Designing a minibinder against sporulation protein YabP

The target is sporulation protein YabP from Halobacteroidaceae.

Target sequence: MSKHQVRMDNRELLEIEGVIEVINFSDEQISLATELGPLLILGEDLNIQQLNLDNGELIVDGYINGLDYSQDDNGDGILSNLFK

Starting binder sequence: SNLKSELYLIAFRYFKEYKRRMKEKGKLTEEKAERAAESFVKAVREAYELGTSAEEFEKIAEELVEELQ

Modelled complex:
């Protein structure tokens, strides 16, 4: 069994396993802690269809623009860390 | 039970309801939506720390929608 898996269908449905915690959400972003590190989901009209933190499962729909693993626990991205 | 998951799902649903109501009033802005989302996430964290039930949190989330408008 993998520790973390991401499946995306049509850039409209995202199924994620290995989710530890929801850090934040907004209209266009969902920030997660996962088994393989922080993950930022970027999109439009994102909707959390299902969440089960006991099983580490998350289902998101909307339009997916990106998945970004470069964030640290403080929410800083790669560019932010370069300017520190 | 998976209380934390239930709290986040409730918060997300009421965040969407807040946006719907503000859009109907012509008052929705990106800044207001961002602040509202932050308020809902903060409410989940506080509710979870206090052991708030999902039923109690639904009332808190509905009150937050009213307060943010």
């Amino acid at each position: 069994m993998s520790k973390h898996q991401v499946r995306m269908d049509n850039r409209e449905l995202l199924e994620i396993e290995g989710v530890i915690e929801v850090i934040n959400f907004s209209d266009e972003q969902i920030s997660l802690a996962t088994e393989l590190g922080p993950l930022l989901i970027l999109g439009e009209d994102l909707n959390i269809q299902q969440l089960n933190l006991d099983n580490g499962e998350l289902i998101v729909d909307g339009y997916i623009n990106g998945l970004d693993y470069s964030q640290d626990d403080n929410g800083d991205g790669i560019l932010s860390n370069l300017f520190k | 039970s998976n209380l934390k998951s239930e709290l986040y799902l409730i918060a997300f649903r009421y965040f969407k309801e807040y946006k719907r109501r503000m859009k109907e009033k012509g008052k929705l802005t990106e800044e207001k939506a961002e602040r509202a989302a932050e308020s809902f996430v903060k409410a989940v964290r506080e509710a979870y720390e206090l052991g708030t039930s999902a039923e109690e949190f639904e009332k808190i989330a509905e009150e937050l929608v009213e307060e943010l408008q």

Every complex described here is a computer model, and the binding outcomes are predicted from those models rather than measured.

Round 1 swaps K4→I in the binder's first helix, and predicted affinity falls. The lysine forms a salt bridge with target E21 while resting against target L53. Isoleucine has no charge to offer E21 and only grazes L53, so the likely problem is an ion pair given up with no better packing in return. Elsewhere, binder N2 gains a hydrogen bond to target D54, but binder A37 loses its contact with target F25. The starting design remains the parent sequence.

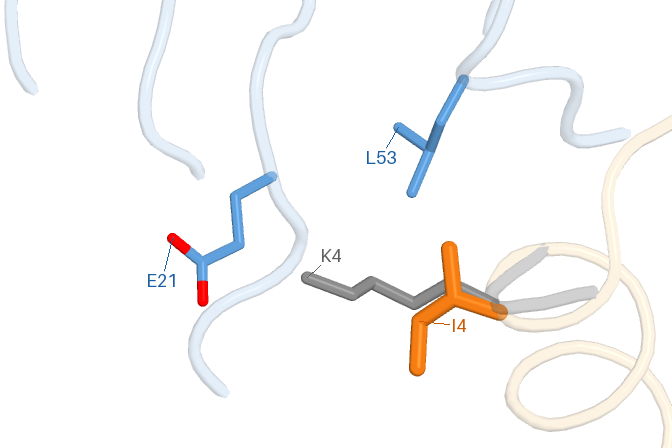
The K4→I swap beside target E21 and L53, with the old side chain in gray, the new one in orange and target residues in blue. Here and below, any dashes link polar atoms that lie close in one sampled model; a bond that most other predictions lack is treated as absent in the text.

Round 2 tries V41→I in the second helix, and the modelled interaction gets stronger. Valine sits against target F25, and isoleucine keeps that contact while also reaching target N24. One extra carbon probably fills spare room at the interface while preserving the branched, hydrophobic character of the position. I41 becomes part of the parent sequence.

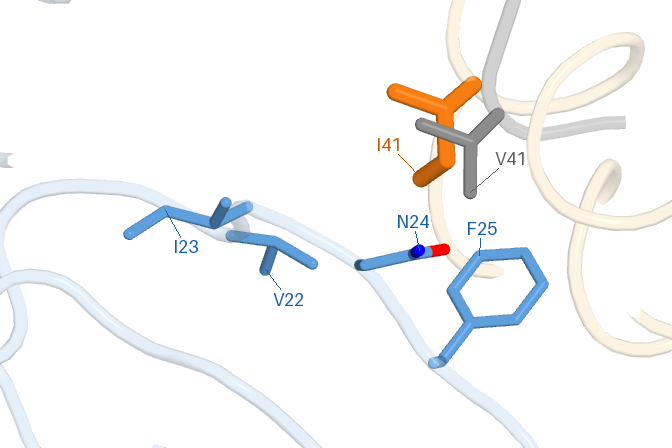
Binder V41→I with target V22, I23, N24 and F25.

In round 3, E67→I in the third helix leaves predicted affinity about where it was. Neither glutamate nor isoleucine makes lasting contact with the target from here, which fits the indifference to such a big change in chemistry. A hydrogen bond appears between binder R45 and the backbone of target I23, with no evident benefit, and the swap is not kept.

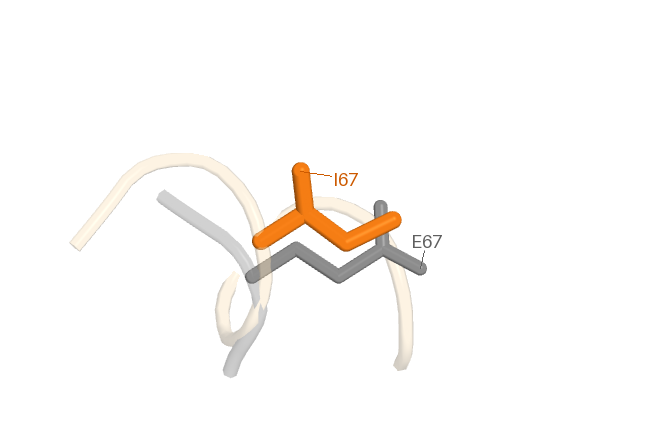
Binder E67→I, with no target residue near enough to be drawn.

Round 4 makes F12→A in the first helix, giving a far poorer predicted binder. The phenylalanine ring lies against target F25, N47 and I48, which alanine's methyl group can hardly reach. Removing the ring probably leaves a hollow over a largely hydrophobic patch. Among other shifts, binder R45 loses its hydrogen bond to the backbone of target V22, and binder E30 comes near the like-charged target E28. The parent sequence keeps F12.

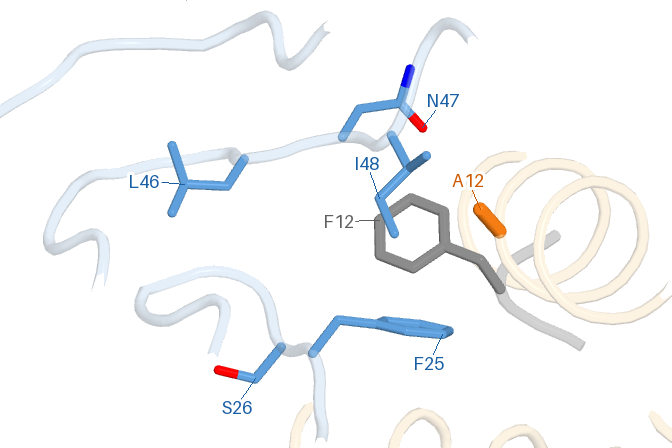
Binder F12→A among target F25, S26, L46, N47 and I48.

Round 5 tests F12→V at the same position, and it is predicted to weaken binding. Valine holds on to target F25 and I48 but misses N47, and binder L9 loses its own contact with I48. The penalty is smaller than with alanine, suggesting that a medium-sized hydrophobic side chain does part of the job, while covering the patch takes something as large as the ring. F12 stays.

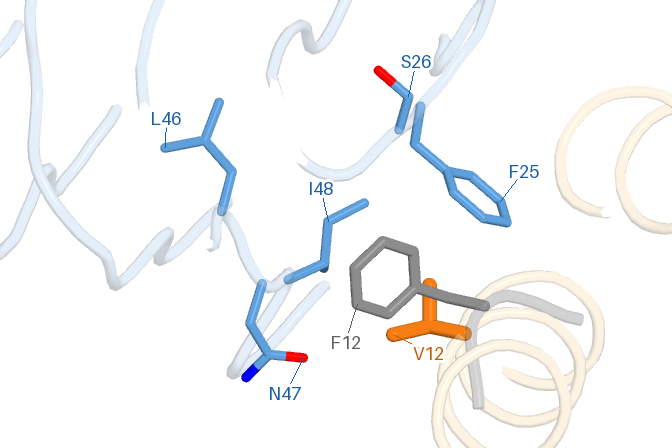
Binder F12→V among target F25, S26, L46, N47 and I48.

With Y8→R in round 6, predicted affinity falls sharply. This first-helix tyrosine hydrogen bonds to target E21 and the backbone of target V22, and it nestles among those residues and target L51 and L53. The arginine variant cannot be placed reliably on the target, so there are no new contacts to interpret. A flexible, charged side chain is plausibly a poor substitute for a flat ring beside the leucines, even with E21 nearby. The swap is dropped.

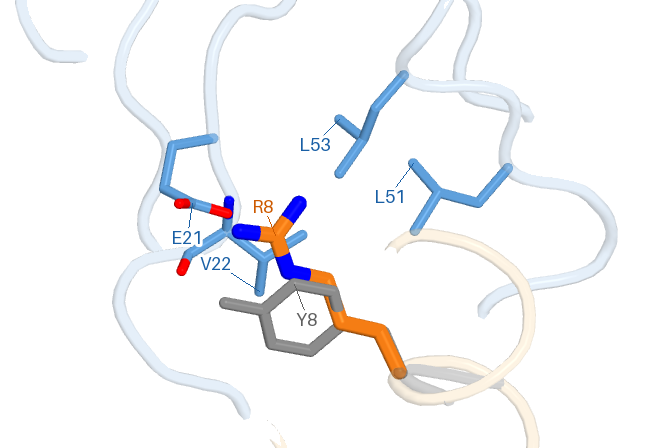
The Y8→R variant laid onto the parent's pose, with target E21, V22, L51 and L53.

Round 7 reverses a charge in the third helix with E63→K, and the modelled interaction is essentially unchanged. Neither side chain engages the target in a sustained way, so this charge seems too far from the interface to matter. The parent sequence retains E63.

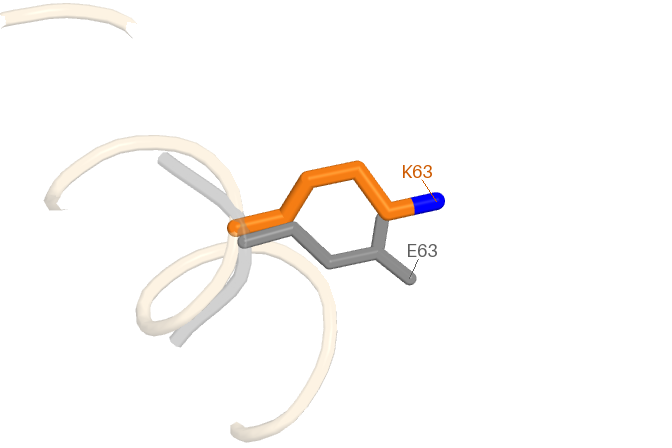
Binder E63→K, with no target residue close enough to appear.

Round 8 introduces S5→D in the first helix, and the variant is predicted to bind much more weakly. Serine touches target L51 and hydrogen bonds to the backbone of target L53. Aspartate preserves both interactions and adds packing against target N52 and L53, so the contacts alone do not explain the loss. One possibility is that a larger, charged group is costly to squeeze into a close-fitting spot away from water. The swap is discarded.

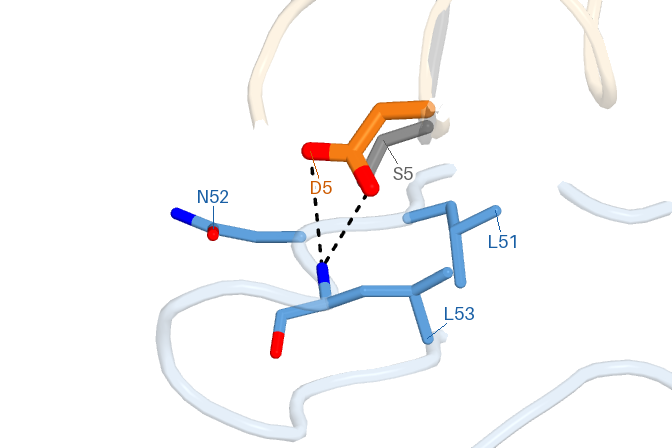
Binder S5→D next to target L51, N52 and L53.

In round 9, F15→Y in the first helix gives about as good a predicted binder as the parent sequence. Both rings lie against target F25 and S26. The shared aromatic surface appears to do the work, and the added hydroxyl finds no new partner. F15 is retained.

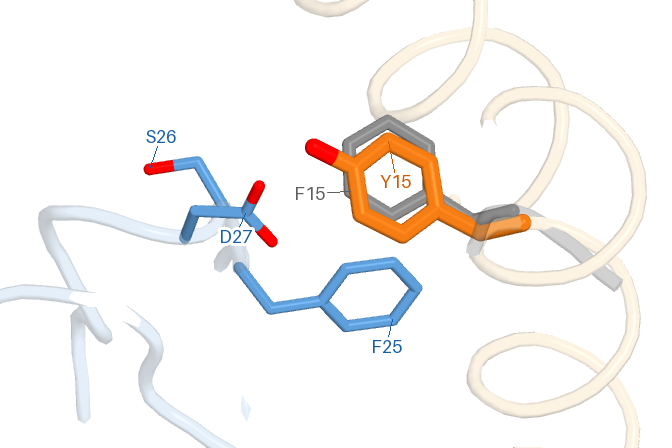
Binder F15→Y with target F25, S26 and D27.

Round 10 swaps Y8→N, and the modelled interaction gets weaker. Asparagine keeps a contact with target L51, but tyrosine's hydrogen bonds are gone, as is its packing against target E21, V22 and L53. Binder R45 also moves its hydrogen bond from the backbone of target V22 to that of I23. Taken with the arginine result, this suggests that hydrogen-bonding ability alone is not enough here without tyrosine's shape. Y8 stays.

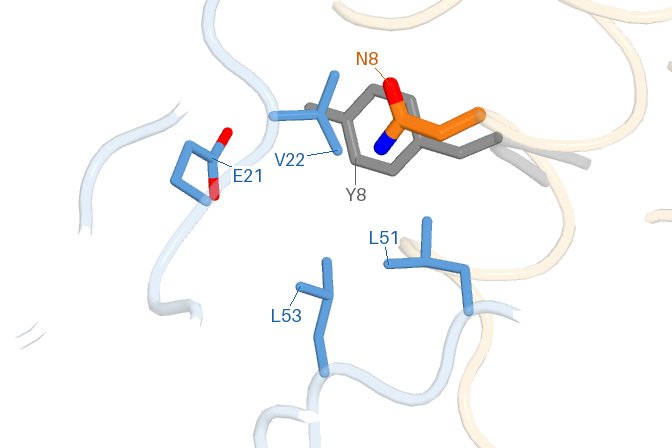
Binder Y8→N with target E21, V22, L51 and L53.

Round 11 tries S5→F, which is predicted to weaken binding greatly. Whereas serine tucks against target L51 and the backbone of L53, the phenylalanine variant yields no trustworthy bound arrangement. Nearby leucines might seem to invite a hydrophobic ring, but a charged and a nonpolar replacement have now both fared badly. Both are larger than serine, which points to a shortage of space. The parent sequence is unchanged.

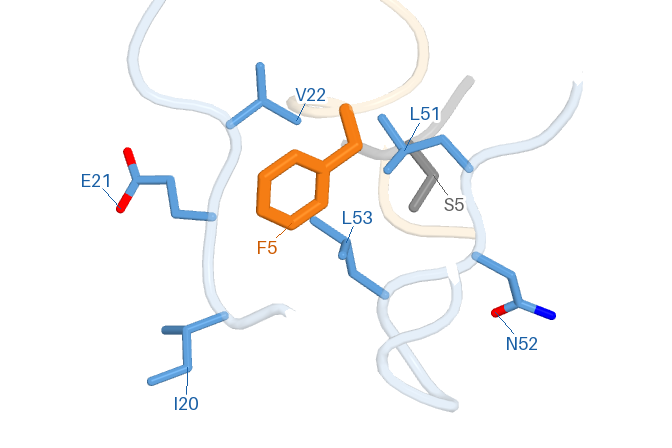
Binder S5→F with target I20, E21, V22, L51, N52 and L53.

Round 12 makes S5→G, and predicted affinity rises. Glycine gives up serine's hydrogen bond and only brushes target L51 and L53, but binder N2 now hydrogen bonds to the backbones of both. Removing the side chain may let the start of the helix settle against the target, which would agree with the trouble caused by aspartate and phenylalanine. G5 joins I41 in the parent sequence.

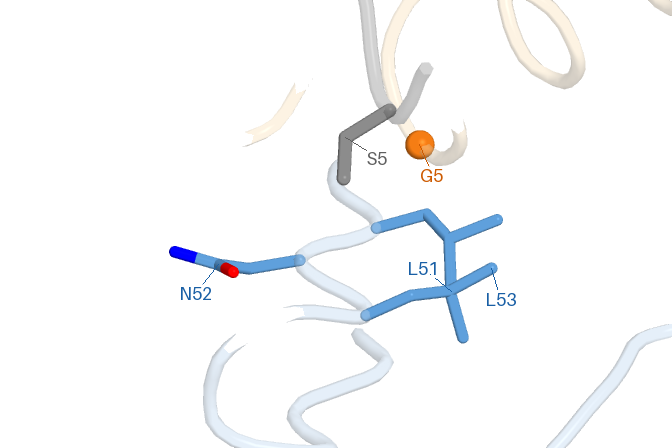
Binder S5→G next to target L51, N52 and L53.

In round 13, A37→G in the second helix produces a variant predicted to bind much more tightly. Alanine presses on target F25, whereas glycine only skims target N24 and F25. The gains appear elsewhere, as binder F12 reaches target I30 and L46 and binder A33 meets target D27. Glycine usually costs some helix stability, but here the alanine methyl may have been a wedge that stopped neighboring residues from seating fully. G37 is carried forward.

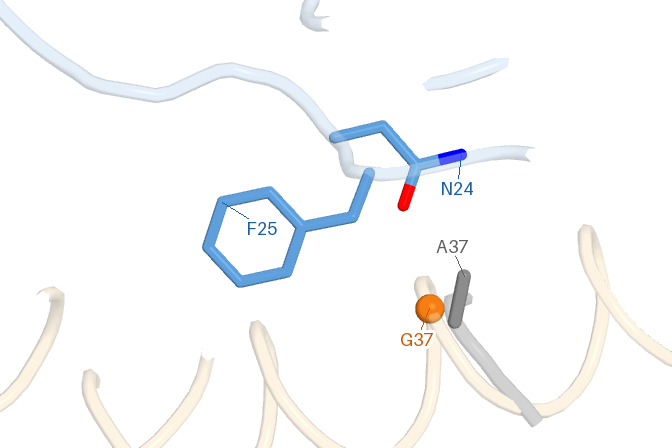
Binder A37→G facing target N24 and F25.

Round 14 swaps E34→S in the second helix, with no appreciable change in predicted affinity. Glutamate makes only glancing contact with target N24, F25, S26 and L82, and serine is similarly loose against N24, F25 and S26. There seems to be little to lose by shortening this side chain or removing its charge. The parent sequence keeps E34.

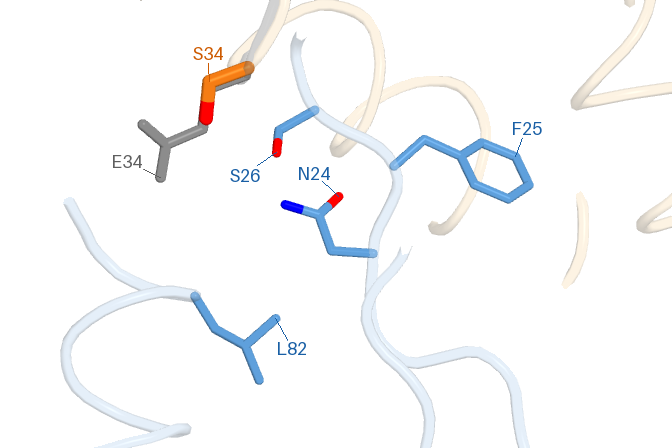
Binder E34→S near target N24, F25, S26 and L82.

Round 15 tests E38→A, one helical turn along, and predicted binding holds about steady. Binder E38 has a hydrogen bond to target N24 that involves backbone, while alanine just brushes target N24 and F25. Apparently neither that bond nor the acidic side chain contributes much on balance. The swap is not adopted.

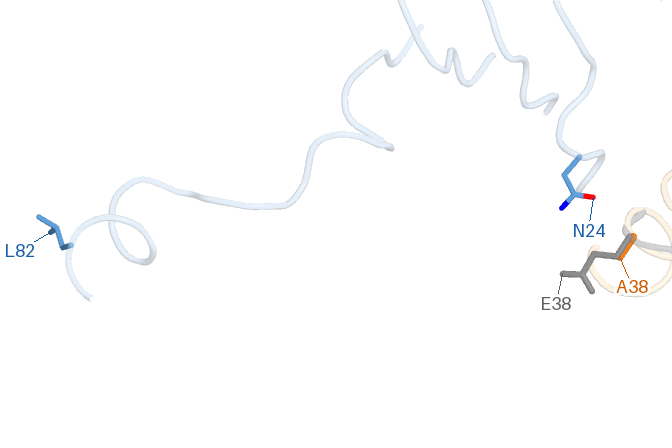
Binder E38→A near target N24 and L82.

Round 16 puts A11→M into the first helix, and the modelled interaction gets much weaker. Alanine scarcely reaches target F25, and methionine packs against it. Binder K19 also gains packing with target D27, while binder E38 loses its hydrogen bond to target N24, although round 15 suggests that loss alone costs little. More likely, the long side chain crowds F25 and disturbs the surrounding fit, so an added contact need not be a benefit. A11 stays.

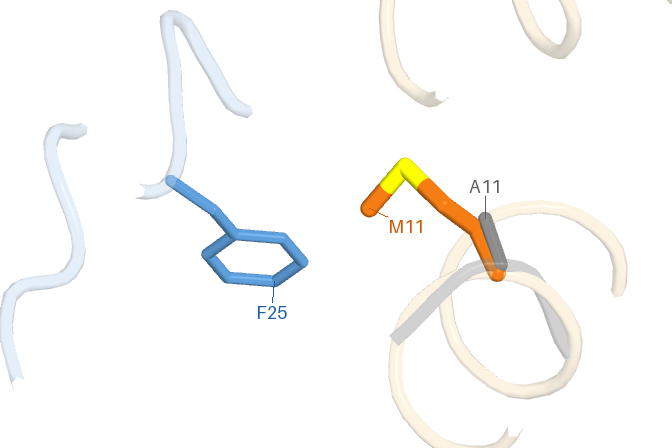
Binder A11→M beside target F25.

In round 17, A33→E in the second helix makes a poorer predicted binder. Alanine rests against target D27, whereas glutamate brings a negative charge close to both D27 and E28 in that target loop. Binder F12 loses its contacts with target I30 and L46, and the hydrogen bond from binder E38 to target N24 disappears. New contacts, including a salt bridge from binder K16 to target D27, do not make up the difference. Charge repulsion, perhaps with the added bulk, is the likely cause, and A33 is kept.

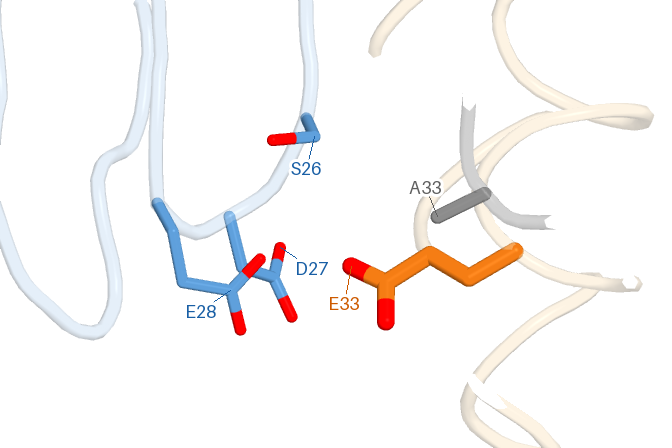
Binder A33→E with target S26, D27 and E28.

Round 18 tries E34→L, and the variant is predicted to bind about as tightly as the parent sequence. Like glutamate, leucine only grazes target N24, F25 and S26, and the faint contact with target L82 goes. Acidic, small polar and hydrophobic side chains all perform alike here, as one would expect at the rim of an interface. The swap is not carried forward.

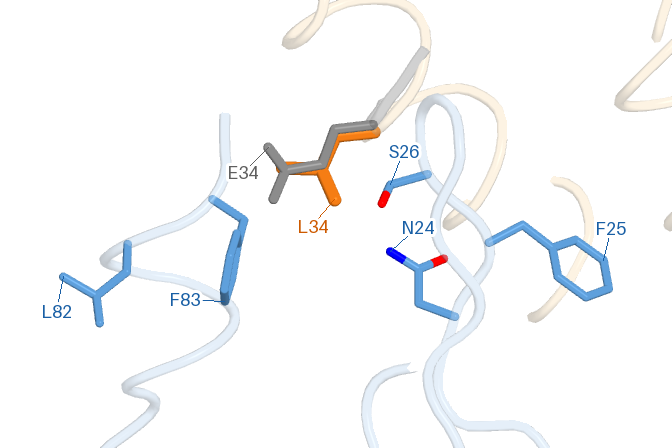
Binder E34→L near target N24, F25, S26, L82 and F83.

The best design overall is the one from round 13, which combines S5→G, A37→G and V41→I. It is a far better predicted binder than the starting design, and its interface is modelled with confidence.

Final binder sequence: SNLKGELYLIAFRYFKEYKRRMKEKGKLTEEKAERAGESFIKAVREAYELGTSAEEFEKIAEELVEELQ

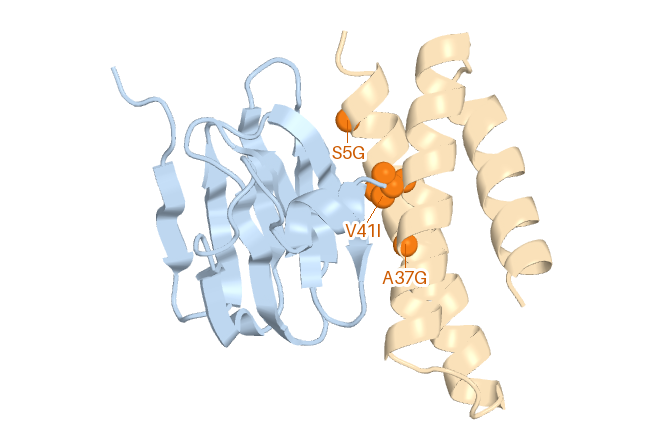
The whole final complex, with the target in pale blue, the binder in pale orange and the side chains that differ from the start as orange spheres.

Against this target, the predictions favor aromatic anchors on the binder's first helix. Position 8 does best with tyrosine, which hydrogen bonds to target E21 and lies against target V22, L51 and L53. Position 12 does best with phenylalanine, covering target F25, I30, L46, N47 and I48. Position 15 accepts either ring, and lysine at position 4 supplies a salt bridge to target E21. On the second helix, isoleucine is preferred to valine at position 41, against target V22, N24 and F25. Binder N2, L9, K16, K19 and R45 also contact the target in the model, but their preferences are untested.

Around those anchors, the predictions favor very small residues: glycine at binder positions 5 and 37, and alanine at 11 and 33, probably because they let the helices sit close to the target. Binder positions 34, 38, 63 and 67 tolerate the swaps tried. For predicted affinity, the things to avoid are replacing the rings at 8 and 12 with smaller or charged side chains, trading away the lysine at 4, adding bulk at 5 or 11, and placing an acid at 33 opposite target D27 and E28.